Scientist: The target is the replicative DNA helicase of Aequoribacter fuscus, possibly a single domain of it: MFDEKLLAQIKRDTDMWQSPWHGLKHWSRVMVNGLSLAPETGADVDIIPYFALLHDCCRHDEYEDPLHGPRAASYAKKHRHLIQLDDYQFYLLIRACAGHTHALPGCRASFNDTIATCWDADRLDIGRVGLIVDERYLFTRAAKNRVFDLI

The starting design is an 82-residue minibinder: GEERRAELLKEVRDAAREYQEELRNTDDPSEKQQARQEMLNRLENFLKKLDGPDNDEFIREIDQAKEAGDIRRLIQLLMSRL

Modelled complex:
């Protein structure tokens, strides 16, 4: 499903892929969310699977771990050779990973469609930890519409 | 295996990119609906190409998602079978 060489590297470096909350099942749902949002948002569909795979892979625990986004970005840089993106795409991936935990609507990075879509794809999966999606923390109209259209 | 899964993911990305381009190139609701239907059809065809046991429940899930126009659900079904 994900890039097999990059996934194999992640599995060698950490056990996080096994987590029921922040592991492969979560990464797969984030990819599904992102690819289904991208047609309406304009996001780069080649970046989304890399974001899904990488964004939580360097977590130290299942709680806040406030630096895991920056660690994911550093990890992606270390393994650049396994990531088949051009330099601009890679820059967007790095920004999306680094900021995904703390970004708030209105921040400058969220004006990029790919970054905003990646963050929404992740936030739409909040139910996995028992919380309800709050549309005020979503960045794209497409994701907000998905929440409003639950009826 | 791995080559087939990578190939399927690429096909899903390509379908999403093409649908995105179609939406960007029109403001006509009828054309947007046609583009959406084409995306649904492509995802259904990808599902029909998957190796594995066919059963009534899986087929019903595909039909229900397509009838609902639920692109996310069709992609989810694809990923669950890989």
């Amino acid at each position: 499903m994900f890039d097999e060489k990059l996934l194999a590297q992640i599995k060698r470096d950490t056990d996080m892929w096994q987590s029921p909350w922040h592991g492969l099942k979560h990464w797969s749902r984030v990819m599904v969310n992102g690819l289904s949002l991208a047609p309406e948002t304009g996001a780069d569909v080649d970046i989304i699977p890399y974001f899904a795979l990488l964004h939580d892979c360097c977590r130290h625990d299942e709680y806040e771990d406030p630096l895991h986004g920056p660690r994911a970005a550093s990890y992606a840089k270390k393994h650049r050779h396994l990531i088949q993106l051009d330099d601009y795409q890679f820059y967007l991936l790095i920004r999306a990973c680094a900021g995904h935990t703390h970004a708030l609507p209105g921040c400058r990075a969220s004006f990029n469609d790919t970054i905003a879509t990646c963050w929404d794809a992740d936030r739409l999966d909040i139910g996995r930890v028992g919380l309800i999606v709050d549309e005020r923390y979503l960045f794209t109209r497409a994701a907000k519409n998905r929440v409003f259209d639950l009826i | 295996g791995e080559e087939r899964r990578a190939e399927l993911l690429k096909e899903v990305r390509d379908a999403a990119r093409e649908y995105q381009e179609e939406l960007r190139n029109t403001d006509d609701p009828s054309e947007k609906q046609q583009a959406r239907q084409e995306m649904l059809n492509r995802l259904e065809n990808f599902l029909k190409k998957l190796d594995g046991p066919d059963n009534d429940e899986f087929i019903r899930e595909i039909d229900q998602a397509k009838e609902a126009g639920d692109i996310r659900r069709l992609i989810q079904l694809l990923m669950s079978r890989l």

How does it sit?

Colleague: Every structure and binding effect here is computed, and none is measured. The binder uses helices 1 and 4. On helix 1, Arg13 and Arg17 form salt bridges with target Asp46, Tyr19 rests on target Pro39, and Gln20 hydrogen-bonds to the target backbone. On helix 4, Arg72 hydrogen-bonds to target Asn33, while Ile75 and Met79 together cover target Met1, Val32, Leu35 and Ser36.

Scientist: In the first step, would the binder replacements Leu9→Ser and Arg13→Tyr hurt its grip?

Colleague: Yes, predicted binding weakens greatly. Leu9 grazed target Met1, Met31, Leu35 and Pro49, and Arg13 met target Val45 and Asp46. The variant cannot be placed reliably, and neither replacement can be blamed alone.

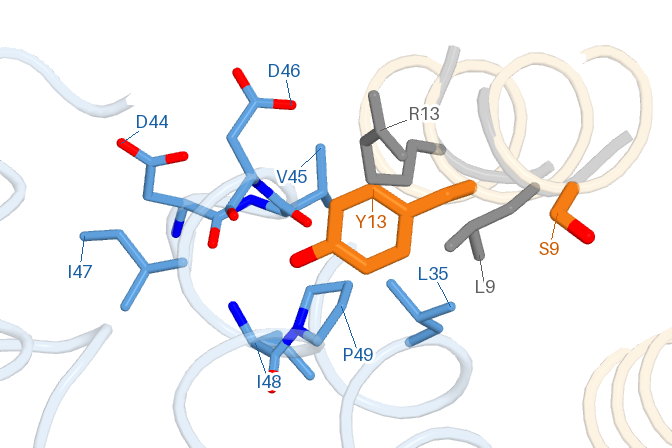
Leu9→Ser and Arg13→Tyr laid onto the earlier pose near target Leu35, Val45, Asp46 and Pro49, with old side chains gray, new ones orange and target residues blue. Dashes in these pictures mark polar contacts in a single prediction; the description keeps to bonds found in a majority of the models.

Scientist: Is complex formation favoured or disfavoured by Gln20→Glu?

Colleague: Strongly disfavoured in the prediction, with no dependable placement. Gln20 hydrogen-bonded to the backbone of target Ala38 and Ala43. Glutamate lacks the amide that can donate to backbone carbonyls, which probably matters here.

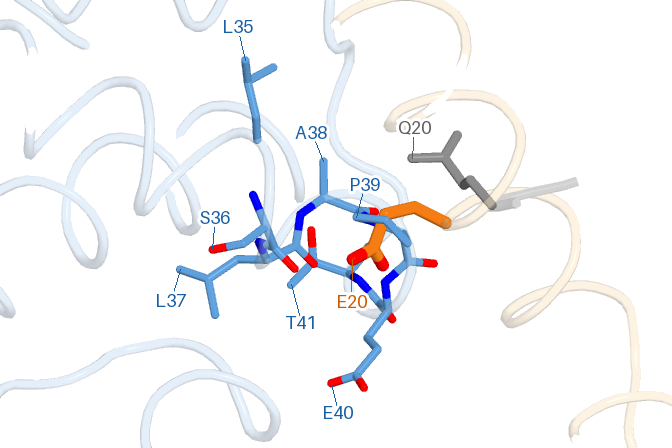
Gln20→Glu laid onto the earlier pose near target Ala38, Pro39 and Glu40.

Scientist: Would Arg81→Gln help or hurt the interaction?

Colleague: It is predicted to hurt badly. Arg81, on helix 4, had no lasting contact with the target, yet the variant's position becomes uncertain. The contacts don't explain this.

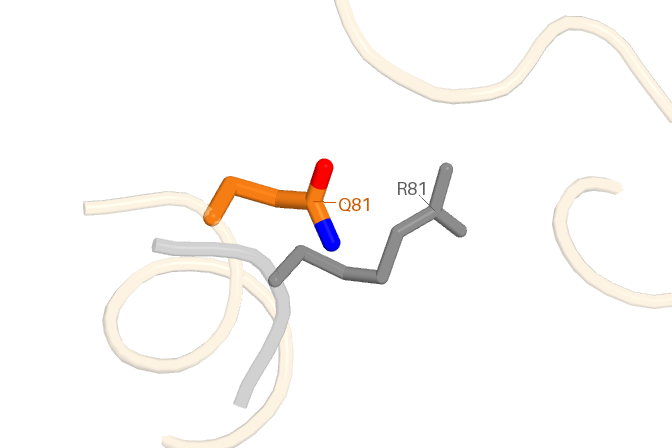
Arg81→Gln, with no target residue close enough to draw.

Scientist: Is Arg72→Gly expected to increase affinity?

Colleague: Yes, an increase is expected, and this becomes the parent sequence, on which further replacements are made. Arg72 bonded to target Asn33 but lay against the positive target Arg146; glycine only brushes that residue and target Ser36. Relief of repulsion or crowding may outweigh the lost bond. Other contacts rearrange too: target Pro39 gains binder Ile71 and loses binder Gln20 and Leu23.

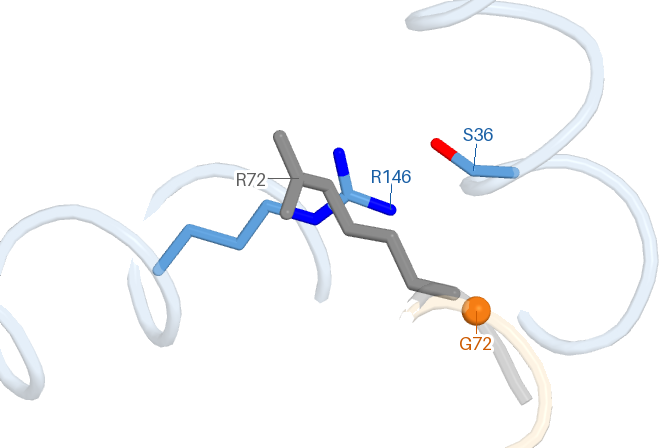
Arg72→Gly near target Ser36 and Arg146, with the old binder laid onto the new pose.

Scientist: Does the Tyr19→Leu variant still hold on as well?

Colleague: No, its modelled hold is far weaker. The tyrosine lay against target Pro39, which leucine hardly reaches, and binder Arg17 also leaves target Val45. A flat aromatic face probably suits the proline ring better than a shorter, branched chain.

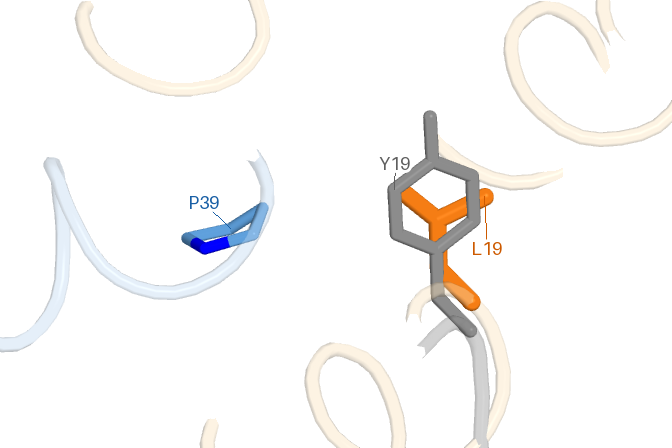
Tyr19→Leu beside target Pro39.

Scientist: Is binding gained or reduced with Leu9→Phe?

Colleague: Gained, by prediction, so Phe9 joins the parent sequence. At this helix 1 position, leucine touched target Met1 and Met31. Phenylalanine keeps both and adds target Leu35, plausibly covering this hydrophobic patch more fully.

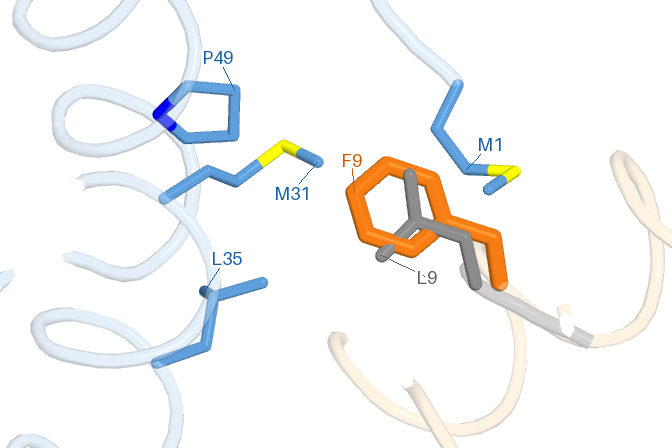
Leu9→Phe among target Met1, Met31, Leu35 and Pro49.

Scientist: Would Arg13→Leu hurt the binder's grip?

Colleague: No, predicted binding holds steady, and the parent sequence stays. Leucine gives up the salt bridge to target Asp46, keeps target Val45 and adds target Leu35. Hydrophobic contact may make up for the lost charge pair.

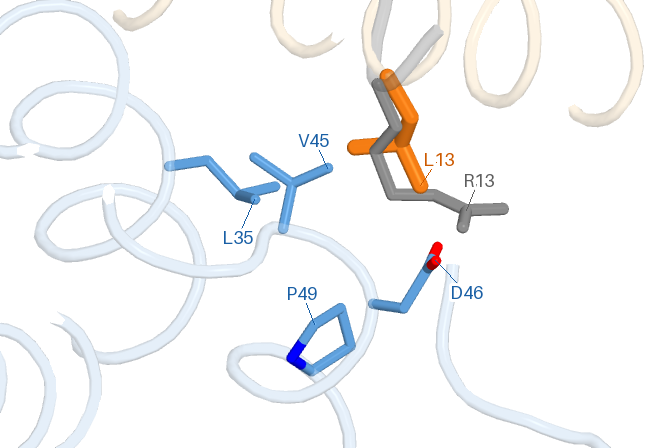
Arg13→Leu near target Leu35, Val45, Asp46 and Pro49.

Scientist: Is complex formation favoured or disfavoured by Ile75→Val?

Colleague: Heavily disfavoured, as computed. Ile75 pressed against target Leu35, Ser36 and Pro39. With valine the binder shifts, position 75 meets target Leu131 instead, and binder Gln76 leaves target Val32. Isoleucine's one extra carbon seems important for seating helix 4.

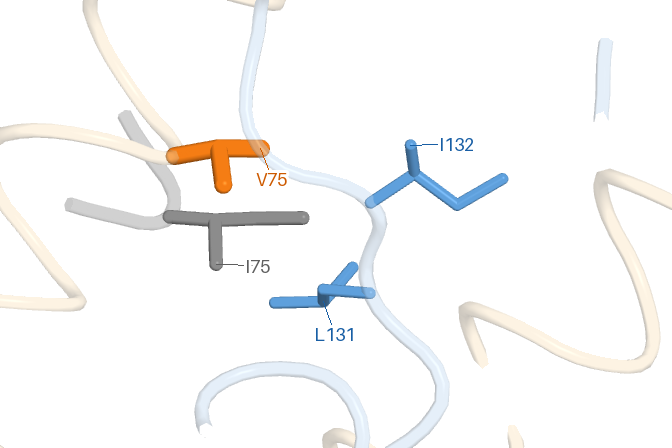
Ile75→Val near target Leu131 and Ile132, with the old binder laid onto the new pose.

Scientist: Would Ala16→Ile with Ala68→Asn help or hurt?

Colleague: They are predicted to help, and both enter the parent sequence. On helix 1, Ala16 only skimmed target Pro39 and Val45, whereas isoleucine nestles against both, plus target Leu35 and Ala38. Binder Arg17 loses its contact with that valine. Position 68, on helix 3, has no steady partner either way. Better filling by Ile16 is the likely reason, though this step doesn't isolate it.

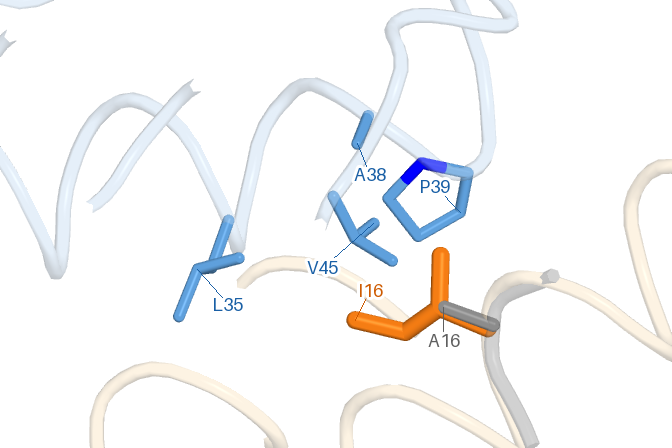
Ala16→Ile among target Leu35, Ala38, Pro39 and Val45.

Scientist: Are Arg13→Leu and Gln76→Arg together expected to increase affinity?

Colleague: No, little change is expected, and neither is kept. Leu13 again trades target Asp46 for Leu35. On helix 4, Arg76 retains the glutamine's contacts with target Val32 and Ser36 and reaches target Arg146, where repulsion may cancel the added contact.

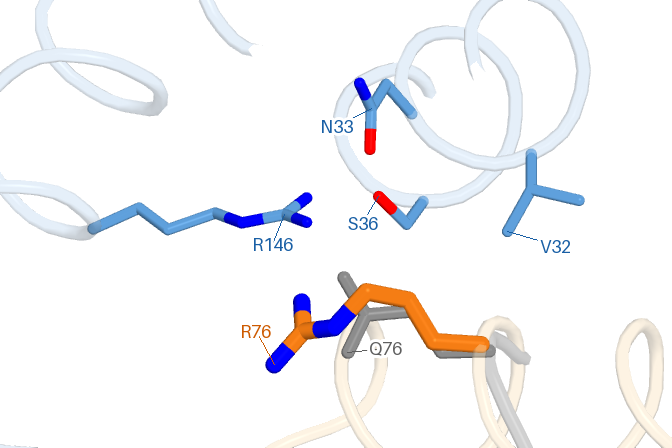
Gln76→Arg near target Val32, Asn33, Ser36 and Arg146.

Scientist: With Glu2→Lys and Tyr19→Phe, does the binder hold on as well as before?

Colleague: Yes, about as well in the model, so the parent sequence stands. On helix 1, Glu2 sat near the like-charged target Glu4, and lysine makes a salt bridge there, without a net gain for the pair. Phe19 still rests on target Pro39, suggesting that the ring matters more than the hydroxyl.

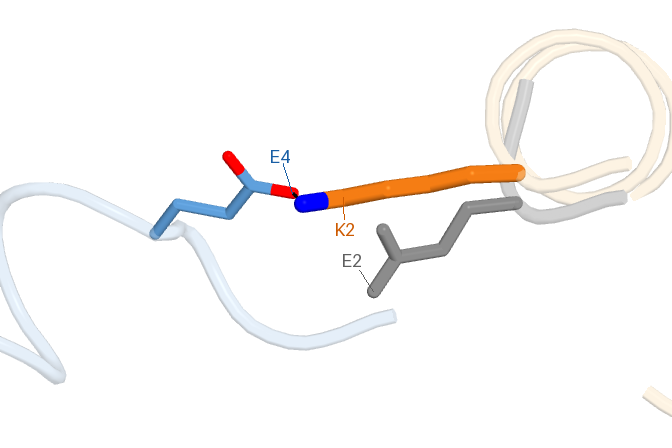
Glu2→Lys beside target Glu4.

Scientist: Is binding gained or reduced with Ile16→Leu and Ile75→Asn?

Colleague: Predicted binding is sharply reduced, and no trustworthy arrangement emerges. Both isoleucines covered target Leu35 and Pro39. Asparagine brings a polar group to that hydrophobic surface, and leucine branches differently; either or both could be responsible.

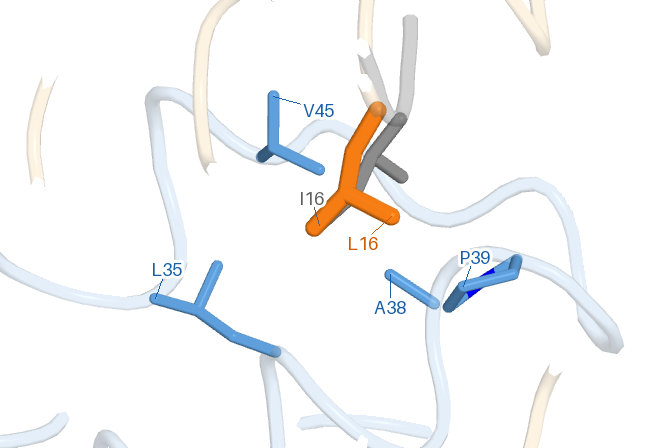
Ile16→Leu near target Leu35, Ala38, Pro39 and Val45.

Scientist: Would Ile71→Val hurt the grip?

Colleague: No, computed binding stays level, and Ile71 remains. Either side chain reaches target Pro39 from helix 4, so the extra carbon appears dispensable here, unlike at position 75.

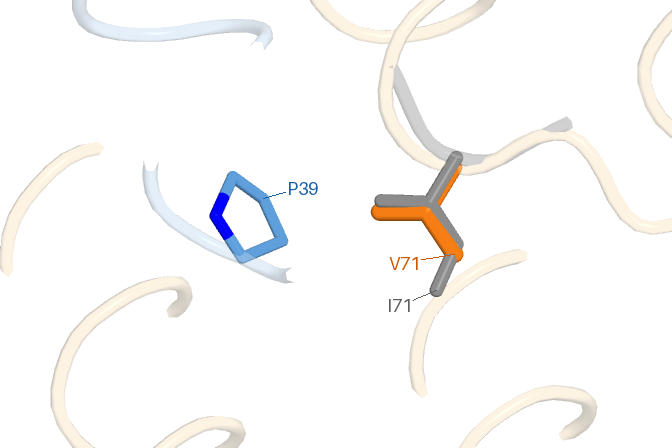
Ile71→Val beside target Pro39.

Scientist: Do Ile59→Gln and Gln76→Arg favour or disfavour complex formation?

Colleague: Neither, by prediction, and they aren't carried forward. Position 59, on helix 3, makes no regular target contact before or after. Arg76 again keeps target Val32 and Ser36 while approaching the like-charged target Arg146.

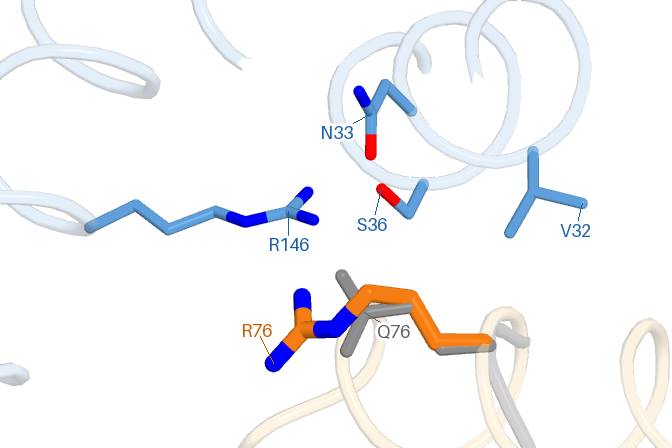
Gln76→Arg with target Val32, Asn33, Ser36 and Arg146.

Scientist: Would Leu74→Met help or hurt?

Colleague: Neither, really, in the model, so Leu74 stays. Neither side chain at this helix 4 position engages the target consistently. Binder Met79 loses touch with target Leu35, at no evident cost.

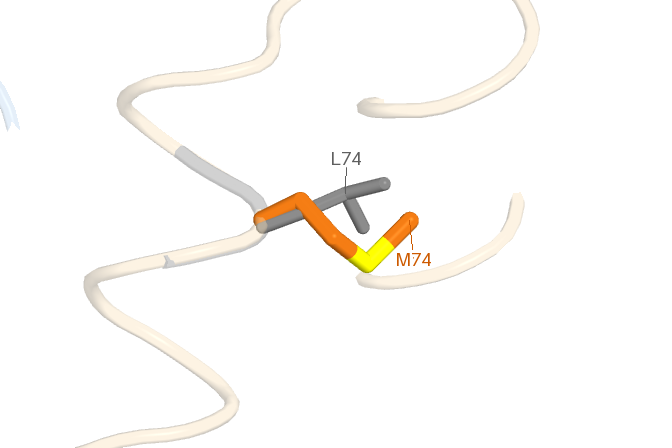
Leu74→Met, with no target residue near enough to show.

Scientist: Is Arg13→Leu alone expected to increase the affinity of the current parent sequence?

Colleague: No, no real change is expected, and Arg13 stays. Leucine once more keeps target Val45 and swaps the bridge to target Asp46 for contact with target Leu35. Binder Arg17 regains the valine, but the trade still looks even.

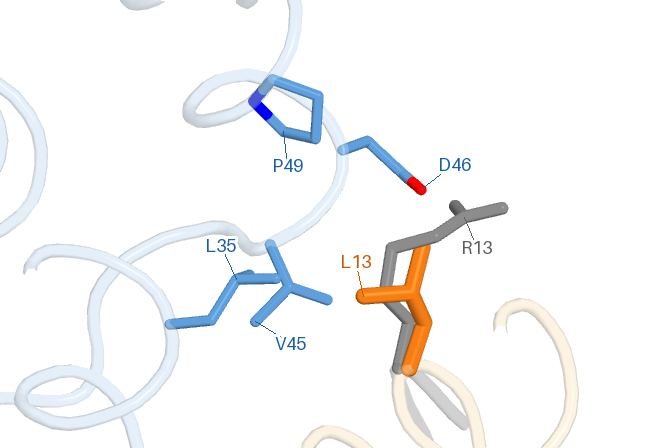
Arg13→Leu with target Leu35, Val45, Asp46 and Pro49.

Scientist: Does a variant with Asn45→Ser and Ser80→His hold on as well?

Colleague: Yes, its predicted hold is much the same, and neither is adopted. These binder positions, on helices 2 and 4, have no persistent target partner before or after.

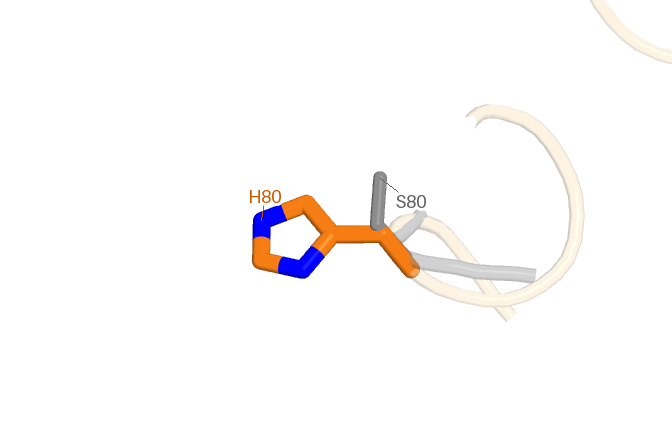
Ser80→His, with no target residue within drawing distance.

Scientist: Which design is best overall?

Colleague: The one carrying Leu9→Phe, Ala16→Ile, Ala68→Asn and Arg72→Gly. It is predicted to bind far better than the start, with a confidently modelled interface: GEERRAELFKEVRDAIREYQEELRNTDDPSEKQQARQEMLNRLENFLKKLDGPDNDEFIREIDQAKENGDIGRLIQLLMSRL

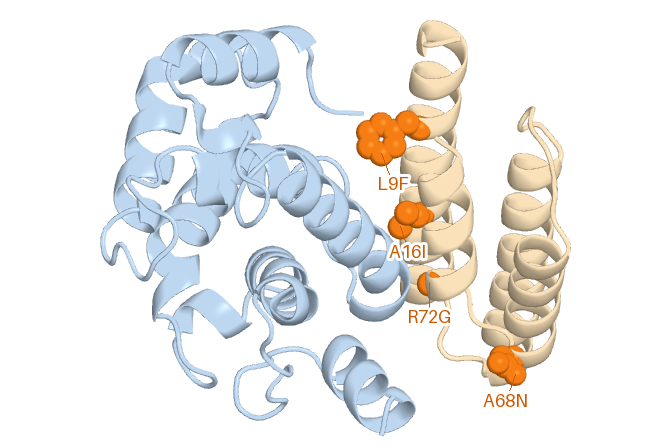
The whole final complex, with the target pale blue, the binder pale orange and the side chains that differ from the start as orange spheres.

Scientist: What does this target want from a binder?

Colleague: The predictions favour close hydrophobic cover around target Leu35 and Pro39. On the binder, that means Phe9, probably Ile16, an aromatic ring at 19 and Ile75, supported by Met79 and by isoleucine or valine at 71. They also favour Gln20's amide against the target backbone. Binder Arg17 pairs with target Asp46, while position 13 accepts arginine or leucine. Near target Arg146, glycine does better than arginine at binder position 72, and arginine at 76 brings no apparent gain. The predictions argue against glutamate at 20, leucine at 19 and a smaller side chain at 75, and they favour keeping Arg81, for reasons its contacts don't reveal.